# Mutating a nanobody against a Vagococcus DUF2922 protein

The target is a DUF2922 domain-containing protein from Vagococcus, and the sequence shown may be one domain of it. The site is a largely hydrophobic surface where helix and strands meet, bordered by loops. The binder is a nanobody, numbered sequentially along its chain. All structures and binding outcomes here are computed, not measured.

Target sequence: MKKLRMVFLNADGKKVTFNQTNCHQELTGEVVKGFMDGVAALKLISKDGILQYELPQSADYVETIVTELF

Starting nanobody: QVQLVQSGGGLVQAGGSLRLSCAASVRLRNFFIMGWYRQAPGKQRELVADITSDGDTDYADSGKGRFTISRDNAKNTVYLQMNRLKPEDTAVYYCHAVWLEGGFNEAWGQGTQVTVSS

In silico complex, binder last:
């Protein structure tokens, strides 16, 4: 099952990564970027007093496949 | 459609405690983030606390140390425990949720009045 990995930059320019595990498996980049833009517009503040999800940076699907050899 | 149904408000004396509840019509893991906002008369709605689907929490300075956001995934419910309440905490409190479904989506609870008497 693929996770949707969304990466934002916070107000200090550091990466903030969120992994959404309960998600539709074939979302387009346009739909995901639109969502991330909406989240940034919320102006959510971290406990350090800075914008947490200020700038959408990237998103991708991530899947780990384990193949046992023995 | 997602529905958020709130409960737990009311009148309390200063120094008292209340727990607000917000029951969702879908599983909480479907949300990116849930939060509590409040709006006092004549003021803008402000964030009080939020919790991500991973369980990370953040608090506005006004309630830090006194308020705790938590969740019960089995009951699809998010809570705001408010301790050491002050008259300044008097407001209508709103539950909020954000999720990805074909784009940006959000829902608000109906609001519950919290009144703190001195």
């Amino acid at each position: 099952m693929k996770k949707l990995r969304m990466v934002f930059l916070n107000a200090d320019g550091k990466k903030v990564t969120f992994n959404q595990t309960n998600c539709h498996q074939e979302l387009t980049g346009e739909v995901v970027k639109g969502f991330m833009d909406g989240v940034a517009a919320l102006k959510l503040i971290s406990k350090d007093g800075i914008l947490q999800y200020e700038l959408p940076q990237s998103a991708d699907y991530v899947e780990t496949i384990v193949t046992e050899l023995f | 459609q997602v529905q958020l149904v709130q409960s737990g408000g009311g009148l309390v004396q200063a120094g008292g405690s209340l727990r607000l509840s917000c029951a969702a019509s879908v599983r909480l893991r479907n949300f990116f983030i849930m939060g509590w906002y409040r709006q006092a008369p004549g003021k803008q709605r402000e964030l009080v606390a939020d919790i991500t689907s991973d369980g990370d929490t953040d608090y506005a300075d006004s309630g830090k140390g006194r308020f705790t956001i938590s969740r019960d995934n089995a009951k699809n419910t998010v809570y705001l425990q408010m301790n050491r309440l002050k008259p300044e905490d008097t407001a209508v409190y709103y539950c909020h949720a954000v999720w990805l479904e074909g784009g940006f989506n959000e829902a608000w609870g109906q609001g519950t009045q919290v009144t703190v008497s001195s």

At the start, the nanobody's CDR1 reaches the target's strands, CDR2 lies by the loop around target K47, and CDR3 rests on the helical surface around target F35. Each step mutates the incumbent, the best design so far, and is compared with it.

## Step 1: R29E

Our calculations indicate that R29E favors complex formation. This CDR1 position hydrogen-bonds through the backbone to target Q20 both before and after the charge reversal. The gains lie elsewhere: binder F32 meets target F8, while binder T57 and D58 add a backbone hydrogen bond and a salt bridge, respectively, with target K47. The effect may therefore be indirect. R29E is carried forward.

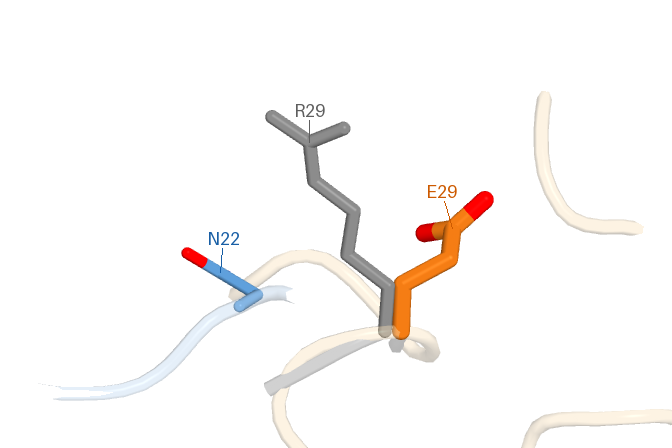
R29E beside target N22, with the old side chain gray, the new one orange and target residues blue. Dashes in these pictures mark polar contacts in a single prediction; only those that persist from model to model count as bonds in the text.

## Step 2: F32M

With F32M on the binder, predicted binding is about level with the incumbent's. In CDR1, F32 sits among target M6, F8, F18, F35, V39 and Y53. Methionine keeps all of these but M6, which suggests that a flexible hydrophobic chain can stand in for the ring. Binder CDR2 gains contact with target I45 but loses D58's bonds to target K47. F32 stays.

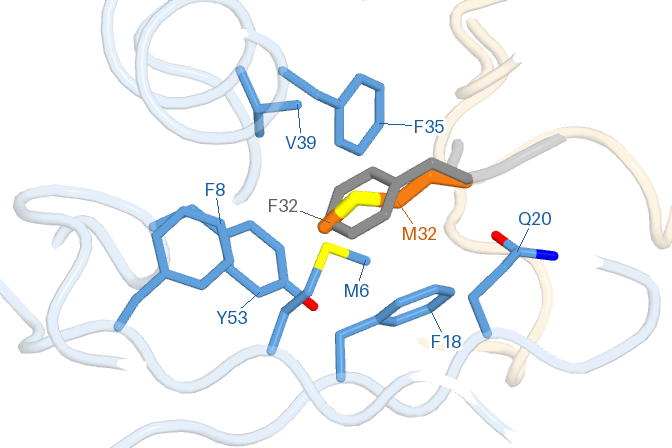
F32M among target M6, F8, F18, Q20, F35, V39 and Y53.

## Step 3: F32E

The same position receives glutamate, F32E, and the computed outcome is a steep decline. The new side chain hydrogen-bonds to target Q20 and still touches target F18 and F35, but leaves M6, F8, V39 and Y53. Binder E29 and N30 also lose their hydrogen bonds. Burying a carboxylate is costly, which probably explains why this pocket accepts methionine but not glutamate. The mutation is dropped.

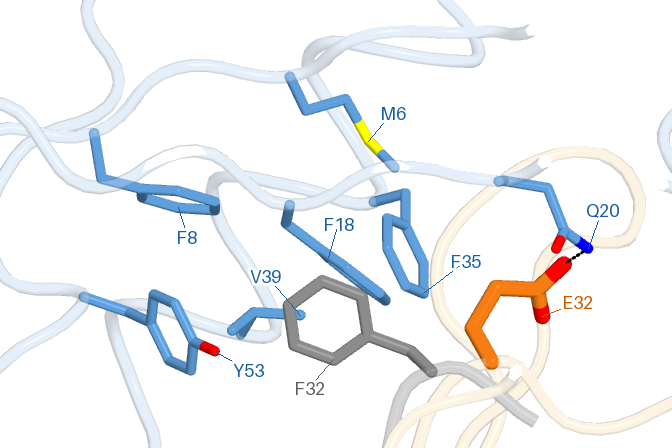
F32E with target M6, F8, F18, Q20, F35, V39 and Y53.

## Step 4: G103L/F104L

The G103L/F104L variant's predicted affinity is far lower than the incumbent's. In CDR3, G103 only grazes target V31 and F35, and leucine there finds no lasting contact. F104 covers target F35, G38, V39 and L42, whereas L104 misses L42. A flat ring may suit the opening over the side-chain-free G38, though losing the flexibility of binder G103 could also matter. Neither mutation is kept.

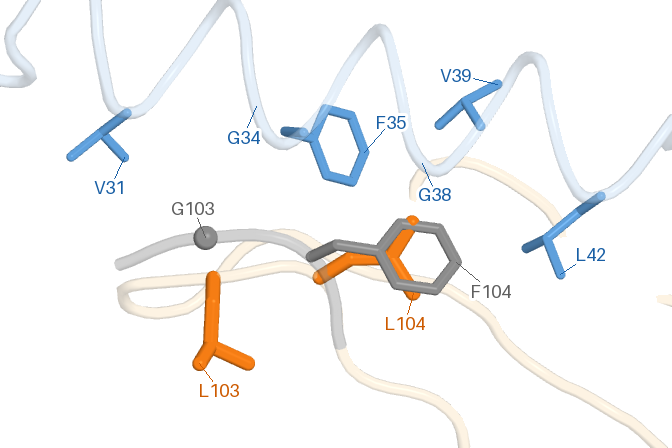
G103L/F104L near target V31, G34, F35, G38, V39 and L42.

## Step 5: L100I

L100I tightens the binder's modelled hold on the target. This CDR3 leucine contacts target L27 and F35, and isoleucine keeps both while adding V32. Binder F31 also gains a backbone hydrogen bond to target Q20. The two side chains are isomers, so shape is the likely cause: branching nearer the backbone may seat the loop better. L100I joins the incumbent.

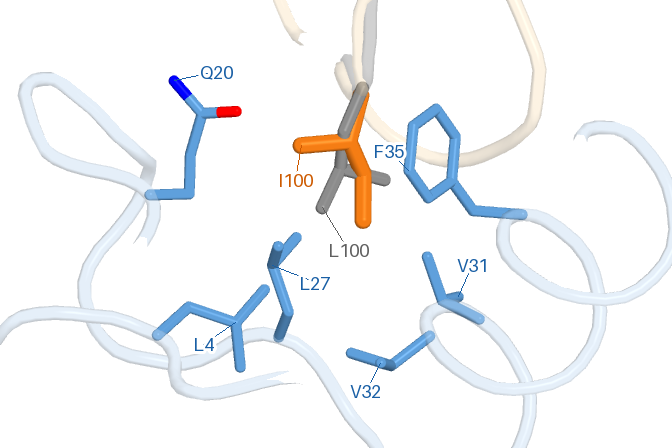
L100I with target L4, Q20, L27, V31, V32 and F35.

## Step 6: I33V/G102Y

I33V/G102Y is expected to raise affinity. In CDR1, valine preserves isoleucine's contact with target L44. In CDR3, G102 merely brushes target L27 and V31, while tyrosine lies against target H24 and hydrogen-bonds to it, as suits a ring with a polar tip. Binder L47 and D50 engage target I45, although binder D58 loses some loop contacts. The tyrosine is a plausible contributor, but neither mutation is tested alone. Both are carried forward.

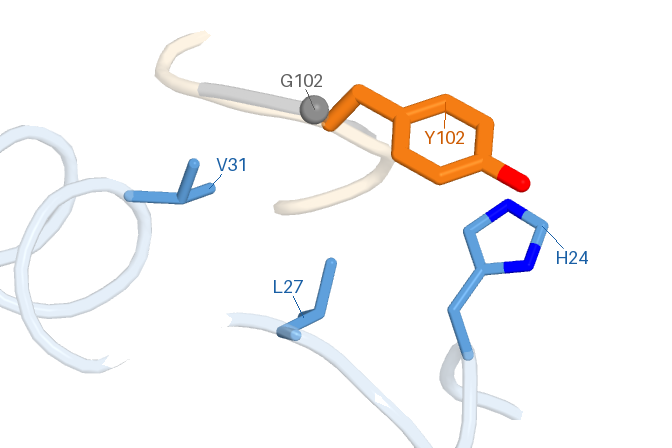
G102Y beside target H24, L27 and V31.

## Step 7: Y59W/F104A

The calculations indicate that Y59W/F104A strongly disfavors complex formation. Position 59 in CDR2 only skims the target loop around I45, with either ring. Alanine at 104 retains target F35 but gives up G38, V39 and L42, and binder framework residue L47 separates from target L44 and I45. The uncovered helix is the likelier cause, though the pair cannot prove it. The incumbent stands.

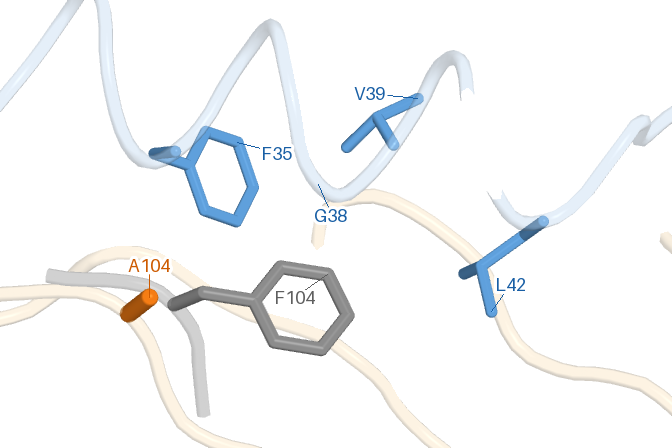
F104A opposite target F35, G38, V39 and L42.

## Step 8: T52L

With T52L, predicted binding stays roughly flat. This CDR2 threonine touches target Y53, and the larger leucine reaches target F18 as well. However, binder N30 loses its hydrogen bond to target N22 and binder F32 loses target F8, so the changes may cancel. T52 stays.

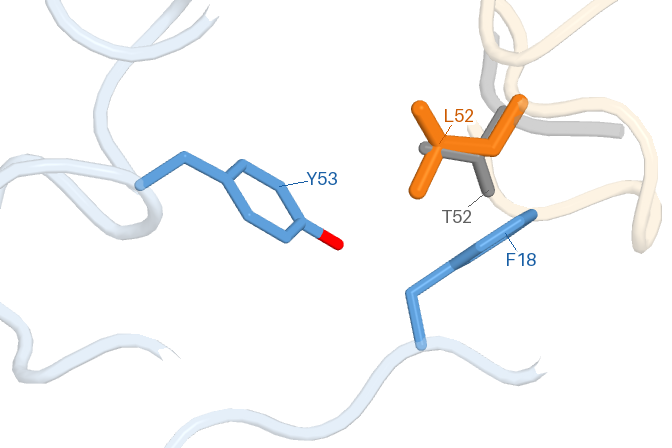
T52L next to target F18 and Y53.

## Step 9: D50Q

Another CDR2 mutation, D50Q, brings a computed improvement. Aspartate and glutamine both rest against target I45 and hydrogen-bond to its backbone, so the contacts do not explain the gain. Possibly a neutral amide is easier to bury beside a hydrophobic loop than a charged group. D50Q is carried forward.

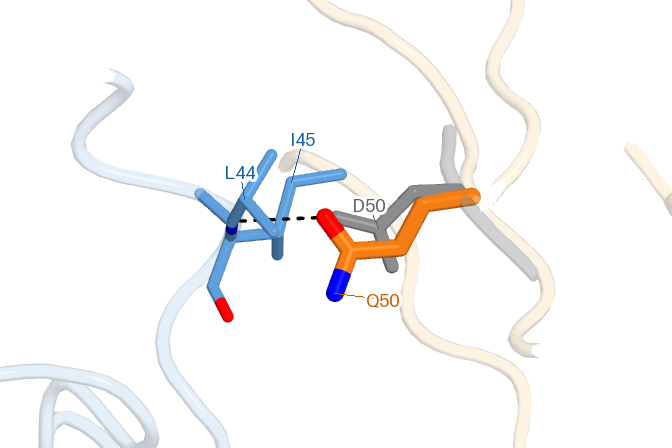
D50Q by target L44 and I45.

## Step 10: D58N/I100L

Affinity for the D58N/I100L variant is predicted to be much lower. Asparagine in CDR2 gives up the salt bridge to target K47 and hydrogen-bonds to the backbone of target S46 instead. In CDR3, the incumbent's I100 now reaches target L4, L27, V32 and F35, while leucine keeps only L27 and F35. The reversion undoes step 5, and the lost charge may add to the cost. Both are discarded.

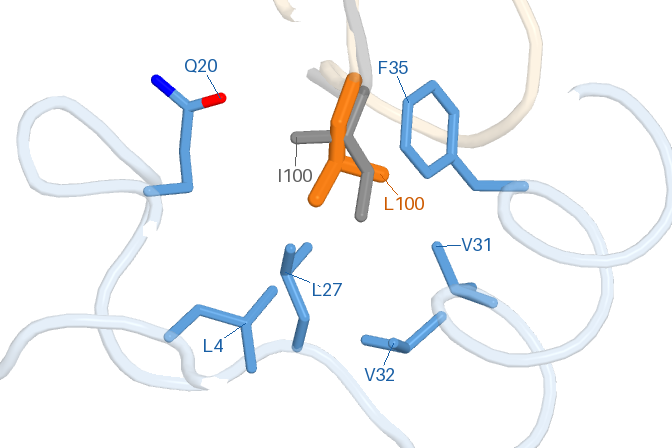
I100L with target L4, Q20, L27, V31, V32 and F35.

## Step 11: F104G

F104G leaves the modelled hold far looser. Glycine makes no persistent contact where the ring covered target F35, G38, V39 and L42, and binder L47 again loses target L44 and I45. This single mutation isolates position 104 and supports reading its phenylalanine as an anchor. F104 stays.

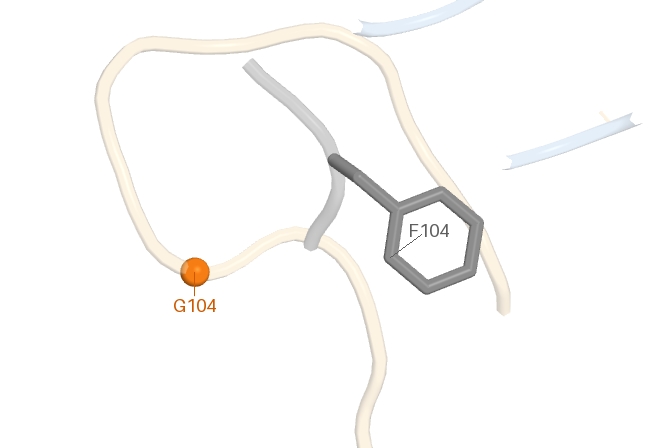
F104G with the old binder laid onto the new pose, and no target residue close enough to draw.

## Step 12: Y59T/I100V

Y59T/I100V is expected to leave affinity essentially intact. Threonine at 59, like tyrosine, scarcely meets target I45. Valine at 100 keeps target L4 and F35 but loses L27 and V32. Unless the threonine compensates, those lost contacts are dispensable, and the branching that valine shares with isoleucine may matter more than reach. The incumbent is unchanged.

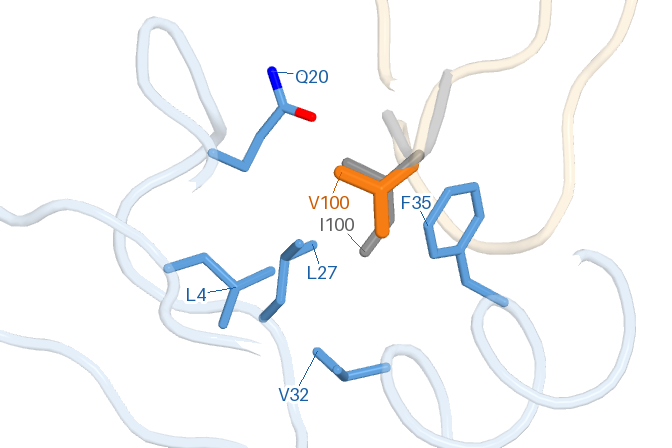
I100V with target L4, Q20, L27, V32 and F35.

## Step 13: Y59M

Our calculations find Y59M about neutral toward complex formation. Both side chains make only glancing contact with target I45, so this CDR2 position seems peripheral to the interface. Y59 stays.

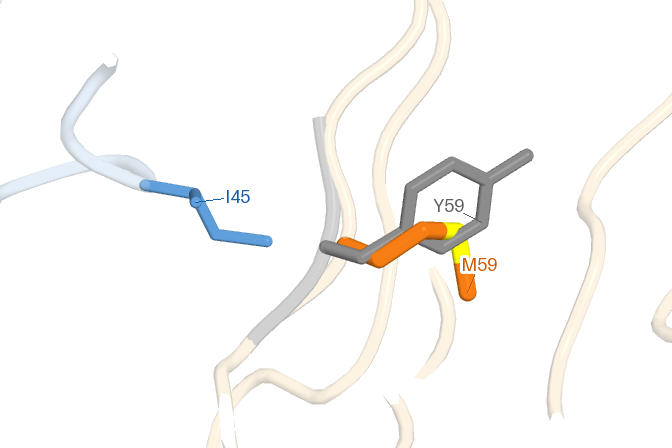
Y59M near target I45.

## Step 14: S53G/F104S

With S53G/F104S, predicted binding drops sharply. In CDR2, S53 lightly touches target F18 and Q20, and glycine grazes only F18. Serine at 104 loses hold of the target helix, and CDR1 loses contacts with target F8, Q20 and N22. Given step 11, removing the ring could account for the decline, while the share of S53G is unknown. Neither is kept.

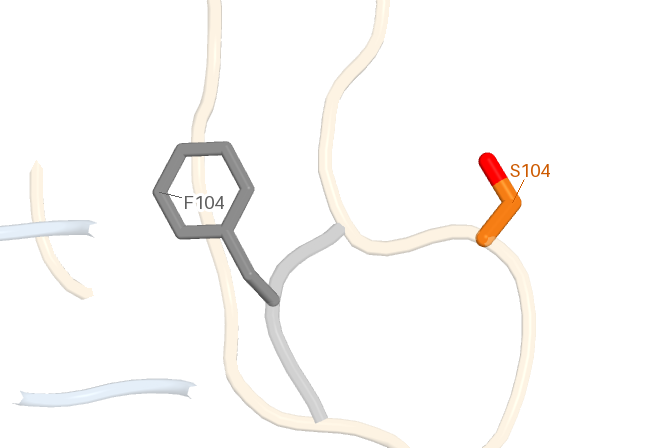
F104S with the old binder laid onto the new pose, and no target residue near enough to show.

## Step 15: F31H

The mutation F31H is made in CDR1, and the computed outcome is a large decline. The backbone hydrogen bond to target Q20 fades to a faint contact, and binder Y102 loses target L27. Histidine has the same backbone groups, so the phenyl ring may help shape the loop, although the contacts cannot establish this. F31 stays.

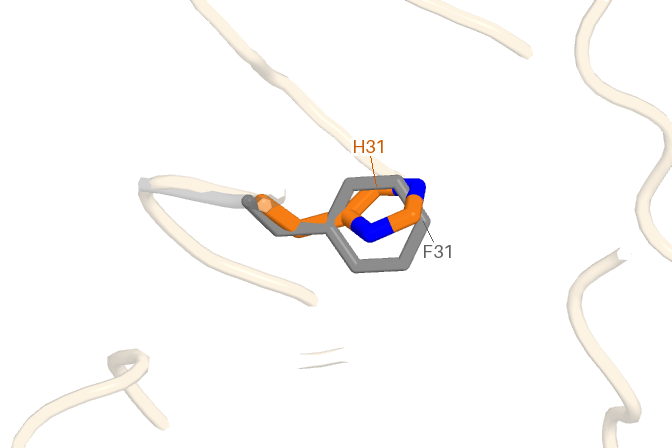
F31H, with no target residue close enough to draw.

## Step 16: E29D

The E29D variant's predicted affinity is about the same as the incumbent's. Aspartate preserves the backbone hydrogen bond to target Q20, and also touches and hydrogen-bonds to target N22. These additions bring no clear benefit, perhaps because water competes for them at the edge of the site. E29 stays.

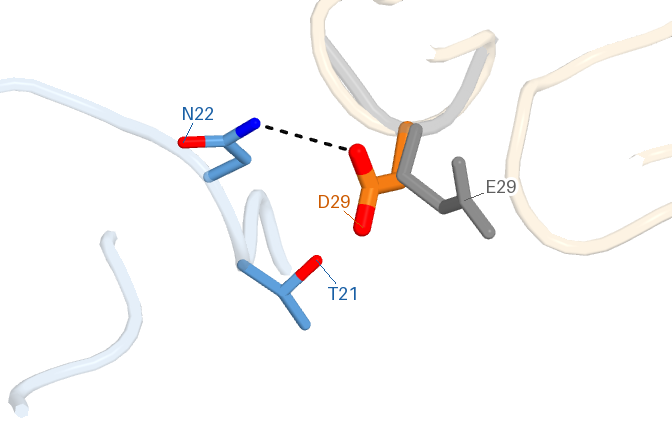
E29D beside target T21 and N22.

## R29E/I33V/D50Q/L100I/G102Y

The best design is the incumbent from step 9. It is predicted to bind far better than the starting nanobody, and its interface is modelled with confidence.

Final nanobody: QVQLVQSGGGLVQAGGSLRLSCAASVRLENFFVMGWYRQAPGKQRELVAQITSDGDTDYADSGKGRFTISRDNAKNTVYLQMNRLKPEDTAVYYCHAVWIEYGFNEAWGQGTQVTVSS

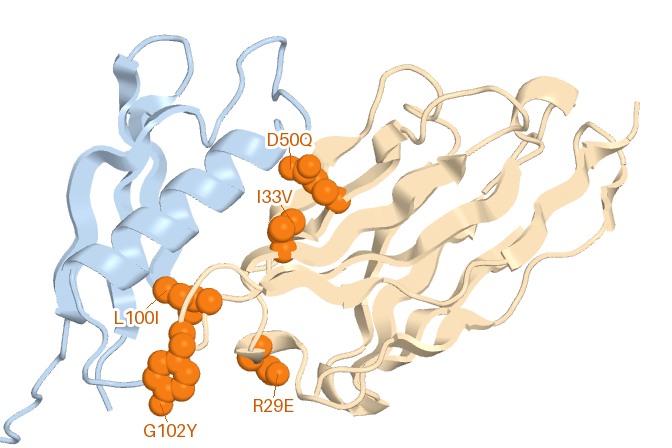
The final complex, with the target pale blue, the binder pale orange and the side chains that differ from the start as orange spheres.

## What this target wants

The predictions favor two hydrophobic anchors on the binder. Position 32 fills the pocket around target F8, F18, F35, V39 and Y53, with phenylalanine or methionine. F104 covers the target helix from F35 to L42, and every variant replacing it is predicted to bind far worse. Nearby, position 100 favors isoleucine over leucine, and valine appears tolerated.

Around this core, the models prefer an acidic residue to arginine at binder position 29, phenylalanine to histidine at 31, and glutamine to aspartate at 50, against target I45. Binder Y102 beside target H24 and binder D58 paired with target K47 look worth keeping, though their support comes from double mutants. Binder positions 52 and 59 appear more permissive.

The predictions argue against a negative charge at 32, a smaller side chain at 104, and disturbing the CDR1 backbone's pairing with target Q20. Extra contacts alone, as with T52L and E29D, do not guarantee a predicted gain.